The target is nucleoside 2-deoxyribosyltransferase: MPIFYPPQKIQLSQNQKTIFLAGSIDMGNAIDWQQEIIDSFKENQSLYFLNPRRKDWDSSWEQTIENTHFNEQVIWELDALEMADLIVFYFAPTSQAPISLLELGLFARNKNVIVCCPTGYWRKGNVDIVCQRFGVQQVESLEELIKEIQNTFS

The starting nanobody, numbered sequentially like the target: QVQLVESGGGLVQAGGSLRLSCAVSGRTFSTYVSGWFRQAPGKEREFVAGINWSGIATYVADSAKGRFTISRDNAKNSVYLQMDSLKPEDTALYYCAARPQTGLVQFADVNANPYWGQGTQVTVSS

In silico complex, binder last:
Amino acid sequence: MPIFYPPQKIQLSQNQKTIFLAGSIDMGNAIDWQQEIIDSFKENQSLYFLNPRRKDWDSSWEQTIENTHFNEQVIWELDALEMADLIVFYFAPTSQAPISLLELGLFARNKNVIVCCPTGYWRKGNVDIVCQRFGVQQVESLEELIKEIQNTFS
Amino acid sequence: QVQLVESGGGLVQAGGSLRLSCAVSGRTFSTYVSGWFRQAPGKEREFVAGINWSGIATYVADSAKGRFTISRDNAKNSVYLQMDSLKPEDTALYYCAARPQTGLVQFADVNANPYWGQGTQVTVSS
């Protein structure tokens, strides 16, 4: 199963479906939610993952438009979100995830989106209200998220 | 105003290769989704391949998968279609198309594109 990481080229055909894994980057919990989703679909050869988390991220990069590595990452993420067949959001309760909130606002109305925002997330009220207003499907656990991904592509 | 001019068509034997070029004039090419459609005699125009404005993402028709490669060079305002392993059923008039701002999947809808070239003929003999 192919996984695209920034800054890799994203080369797809019409029979390949893509899932962008948006959400908390603060991995203070023991569970890697992105990997759990990916592992659940390892036997599916028609599903491709767009994973914005790269191993070689350098936290010393200035987060400005002028930093070529940061700029490249952000452009990749926006291009991947625009082409994805499904965007899934996971808002870990221990995270703030401000960029994921921005991305939800940009794509909730015009993309196929599923949101998992468990109890305890600091802005769950905002997320819930936005999702209800714009008809975004919500689930309450990673297990439910995996199930809804299966339903979307079956 | 955007103008597109295709080149590189011709006659080729089955199994051969051709490279199509699309020269794009206009001030906003680097913000356009671009790509290729084709139309065989008596058939509807159909999507072949598209490439987003940055060149990071491409989207190809199933009939072209593994055989055709799309690329772009924003410094030269050009889009390219490398066609390998050509088959007689690839015979068609190939059009370059472009649209501003919108996503790559939407580009594949023929009716979503305001700018078209005049086409370049590709003929694949058996």

All structures and outcomes here were predicted computationally, and none was measured in an experiment.

## Design 1: I56A+Y59A+V105F

In the binder's CDR2, I56 lay against target I10 and W76, with a backbone hydrogen bond to I10, while Y59 rested on target S13 and Q14. V105 in CDR3 only grazed target M83. The combination was predicted to weaken binding severely, and the starting nanobody remained the incumbent. The model could not place the variant reliably. Trimming two interface side chains is a plausible cause, although the added phenylalanine could also have contributed.

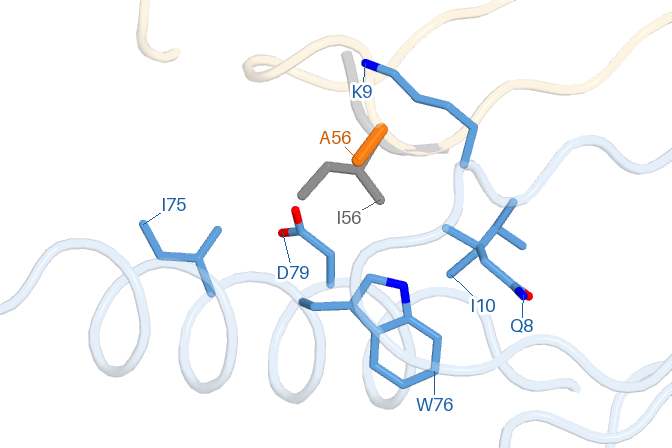
I56A overlaid on the earlier pose near target I10 and W76, with the old side chain gray, the new one orange and target residues blue. These views use one predicted model apiece and draw its polar contacts as dashes; the description keeps to bonds found in a majority of the models.

## Design 2: G103D

G103 in CDR3 had no consistent contact with the target. With aspartate there, predicted binding was essentially unchanged, so the incumbent stayed. D103 formed a salt bridge with target K111, but the cost of pulling water off both charges may have cancelled the gain.

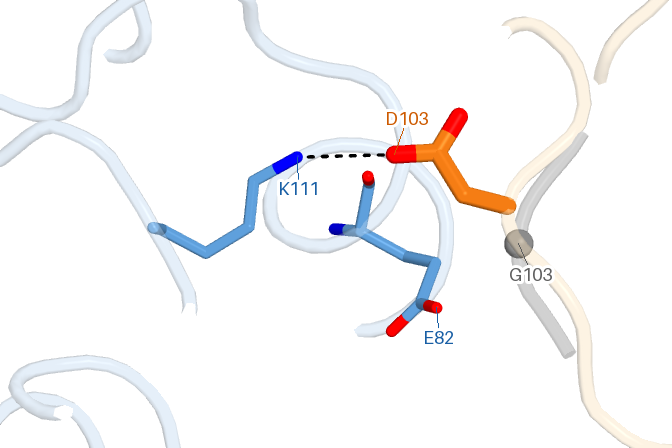
G103D with target E82 and K111.

## Design 3: I56K

This mutation put lysine in place of the isoleucine lying against target I10 and W76. The design was expected to be a much weaker binder and was dropped. No dependable binding mode emerged, which suggests that this hydrophobic patch accommodates a charged side chain poorly.

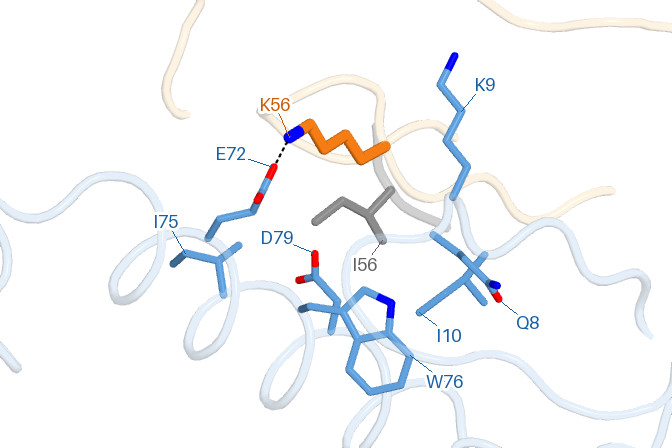
I56K with target residues including I10, I75 and W76.

## Design 4: Y59H+L104Y

Binder Y59 covered target S13 and Q14, and L104 in CDR3 leaned on target M83. The pair underperformed badly in silico and was discarded. Its placement was too uncertain to read contacts from. Either the smaller, more polar ring at 59 or the bulkier side chain at 104 could have spoiled the fit.

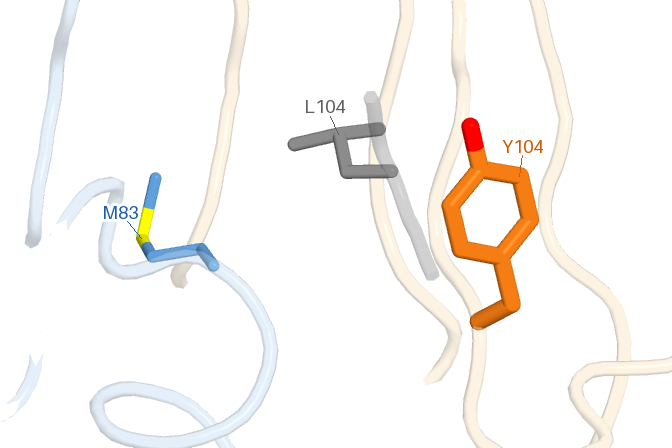
L104Y overlaid on the earlier pose beside target M83.

## Design 5: I56Y+T58V

Both CDR2 residues hydrogen-bonded to the target backbone to backbone, I56 with I10 and T58 with I10 and L12. The modelled interface deteriorated sharply, leaving the incumbent in place. There was no trustworthy pose. Both replacements can still make backbone hydrogen bonds, so tyrosine's bulk or the loss of threonine's hydroxyl may have disturbed the pairing indirectly.

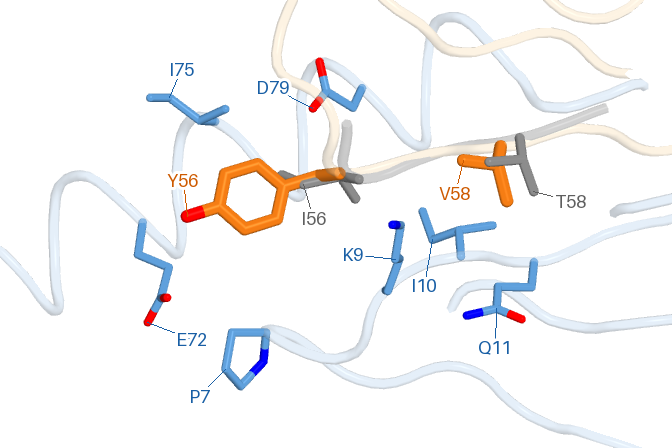
I56Y and T58V with target residues including K9, I10 and Q11.

## Design 6: A57V

A57 in CDR2 sat against target M83. Valine was predicted to impair binding greatly and was not kept. The model found no convincing arrangement, perhaps because this version of the binder could not make room for a branched side chain.

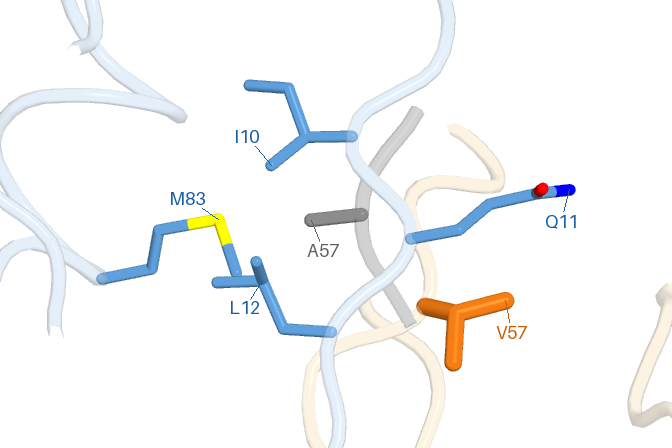
A57V overlaid on the earlier pose near target I10, L12 and M83.

## Design 7: T102R+V105R

In CDR3, T102 made no lasting target contact and V105 only brushed target M83. The double mutant was expected to be a stronger binder and became the incumbent. R102 lay against target E82. R105 formed a salt bridge with target D85, rested on M83 and D85, and hydrogen-bonded to T18 and the M83 backbone. Binder D62 also gained a hydrogen bond to target S13. Long, positive side chains probably suit this acidic stretch, though neither arginine was tested alone.

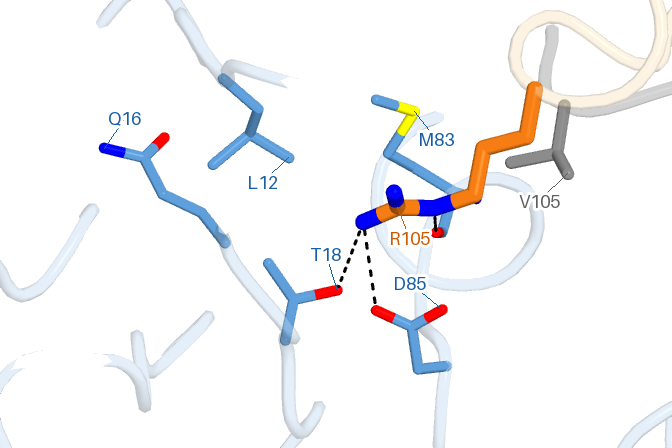
V105R with target residues including T18, M83 and D85.

## Design 8: S54K+I56V+R102Y

Binder S54 hydrogen-bonded to target D79, I56 touched target I10, I75 and W76, and R102 met target E82. Changing all three was predicted to weaken binding drastically, so the incumbent held. No reliable complex was obtained. Lysine may be too long to replace serine's close hydrogen bond despite its complementary charge, but the other mutations are suspects too.

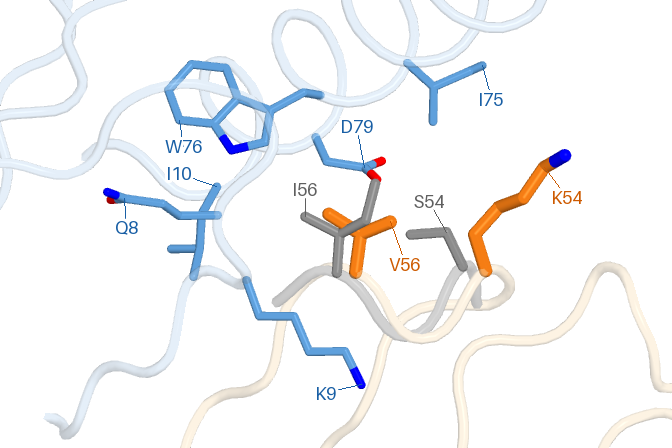
I56V and S54K with target residues including I10, W76 and D79.

## Design 9: G103D

Now next to R102, binder G103 made marginal contact with target E82. In silico the aspartate variant performed about as well as the incumbent and did not replace it. D103 only skimmed target E82 and K111, apparently too lightly to matter.

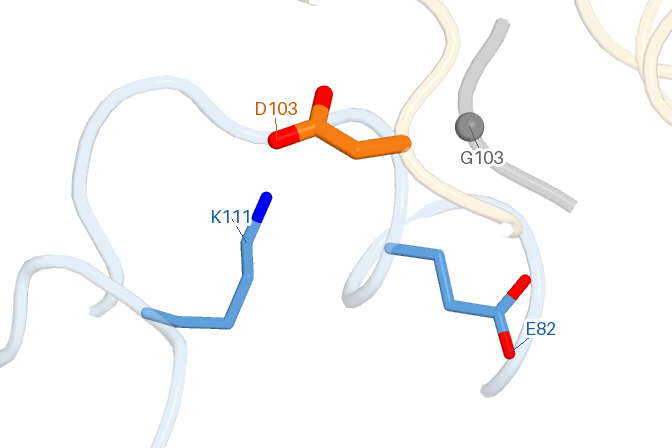
G103D beside target E82 and K111.

## Design 10: N52S+A57V+G103D

N52 in CDR2 hydrogen-bonded to target D79, while A57 and G103 just reached target I10 and E82, respectively. The modelled interface improved, and all three mutations were carried forward. S52 kept the bond to D79, V57 nestled against target I10, D79 and M83, and D103 stayed peripheral. Binder F47 lost its contact with Q14, and the hydrogen bonds from D62 to S13 and from R105 to T18 disappeared.

A57V alone had been very unfavorable in the starting nanobody, so its effect evidently depended on context. The smaller serine may have made room, or the arginines may have steadied the complex.

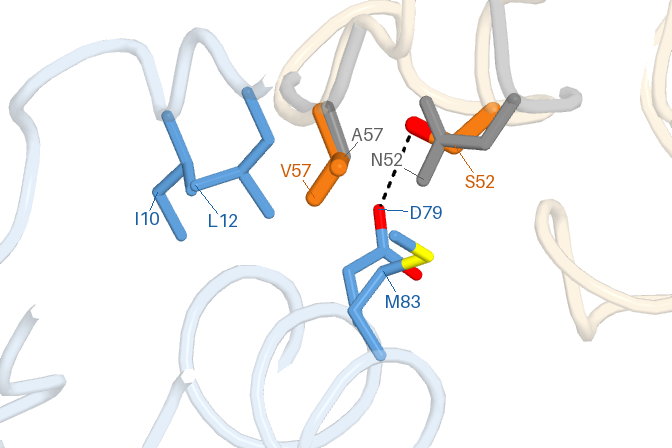
A57V and N52S with target I10, L12, D79 and M83.

## Design 11: W53A

W53 in CDR2 lay against target I75 and hydrogen-bonded to D79. Alanine was predicted to improve binding, making this the new incumbent. A53 had no persistent target contact, so the contacts do not explain the gain. The large indole may have strained the loop.

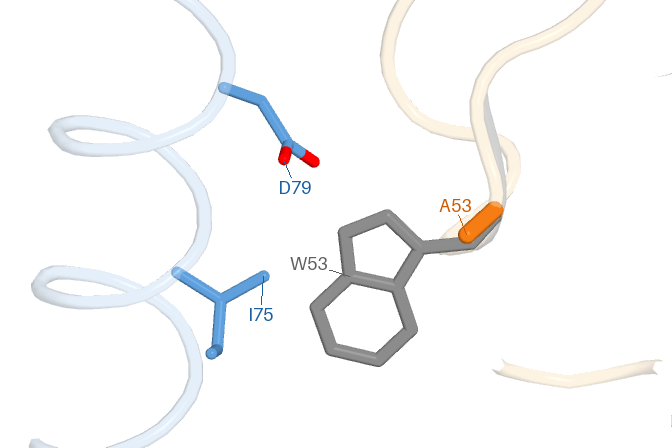
W53A with target I75 and D79.

## Design 12: G55K+Y59S+R102L

Binder G55 and R102 only lightly touched target K9 and E82, respectively, whereas Y59 spread across target L12, S13 and Q14. This design underperformed by a wide margin in silico and was set aside. K55 and L102 remained marginal, and S59 made only glancing contacts. Losing the aromatic surface is a likely cause, but placing lysine near K9 or removing a positive charge near E82 could also have hurt.

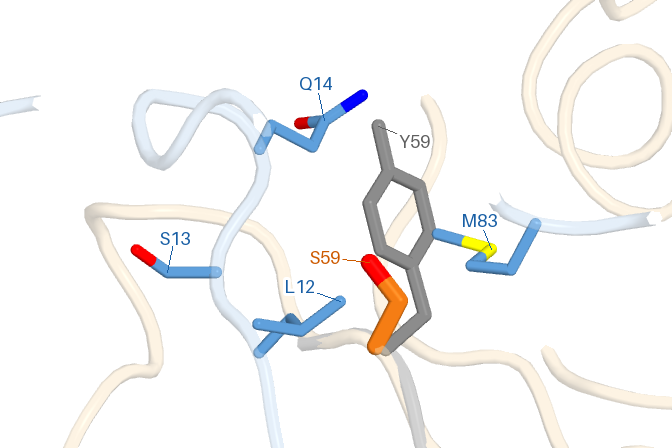
Y59S with target L12, S13, Q14 and M83.

## Design 13: R99S+Q106L

Neither R99 nor Q106, both in CDR3, regularly touched the target. The pair was predicted to strengthen binding and took over as the incumbent. S99 and L106 made no consistent contact either, but binder R105 gained a hydrogen bond to the backbone of target A84. The benefit was probably indirect, perhaps through the shape of CDR3.

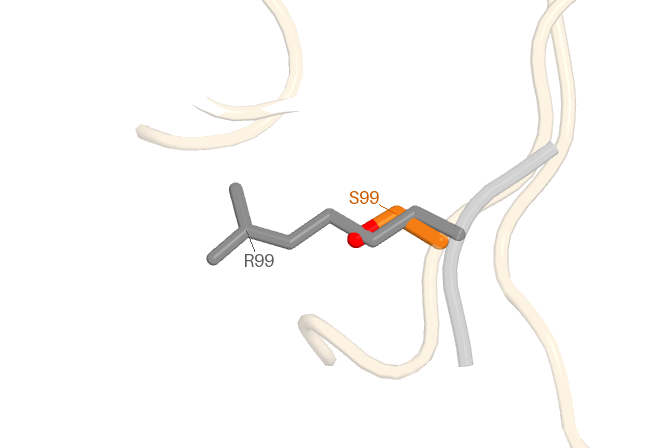
R99S, with no target residue close enough to be drawn.

## Design 14: D109N

D109 in CDR3 had no regular partner on the target. Predicted binding hardly moved with asparagine, and the incumbent was retained. N109 was equally uninvolved, suggesting that this charge mattered little.

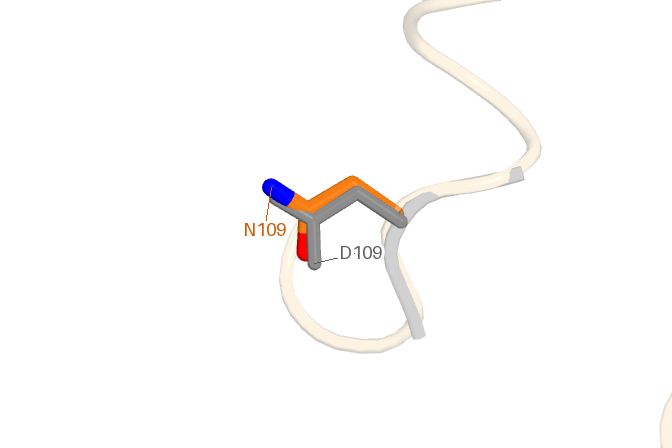
D109N, with no target residue within drawing range.

## Design 15: V57M+Y59L

Binder V57 contacted target I10, D79 and M83, and Y59 covered target L12, S13, Q14 and M83. The variant was expected to be a weaker binder and was not adopted. Both replacements kept those partners, and M57 also reached target A80. However, binder R105 traded its hydrogen bonds to the M83 and A84 backbone for ones to the Q14 and Q16 backbone, and it no longer sat near the like-charged K111. The reshaped side chains may have displaced R105 from a better position.

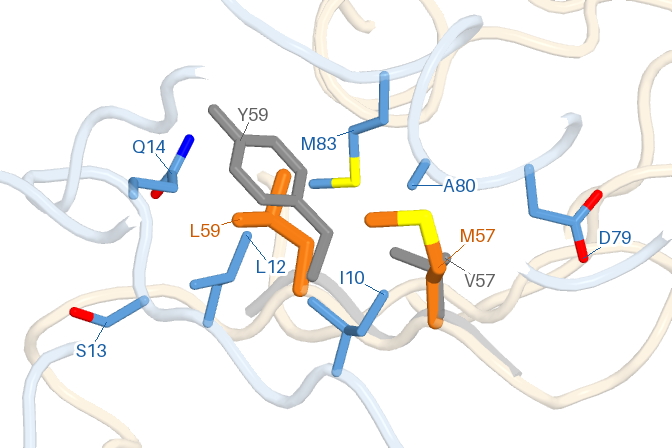
Y59L and V57M with target residues including L12, Q14, A80 and M83.

## What the predictions favor

The best design overall was design 13, carrying N52S+W53A+A57V+R99S+T102R+G103D+V105R+Q106L and expected to be a much stronger binder than the start: QVQLVESGGGLVQAGGSLRLSCAVSGRTFSTYVSGWFRQAPGKEREFVAGISASGIVTYVADSAKGRFTISRDNAKNSVYLQMDSLKPEDTALYYCAASPQRDLRLFADVNANPYWGQGTQVTVSS

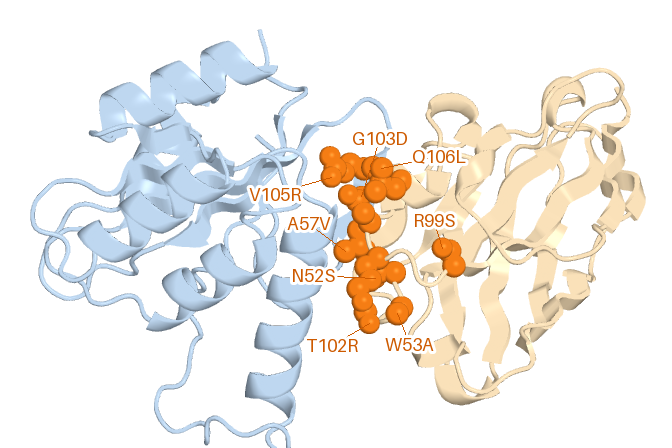
The final complex, with the target pale blue, the binder pale orange and side chains differing from the start as orange spheres.

The confidently modelled interface rests on backbone pairing of binder I56, T58 and V60 with target I10, L12 and Q14, supported by framework residues F47, D62 and K65 along target S13 to N15. Around that pairing, the predictions favor isoleucine at 56 against target I10, I75 and W76, and tyrosine at 59 across L12, S13, Q14 and M83. They also favor a small hydrogen-bond donor at 54 for target D79, alanine over tryptophan at 53, and valine at 57 in the company of the other retained mutations.

In CDR3, the preferred pattern is leucine at 104 against target M83, with arginines at 102 and 105 facing E82 and D85. D103 forms a salt bridge with target K111 in the final model, but it was neutral on its own. S99 with L106 seems to help indirectly.

The predictions argue most clearly against lysine at 56. Every other replacement at 56 or 59 also appeared only in weaker predicted binders, though always alongside other mutations, so both positions are best left unchanged.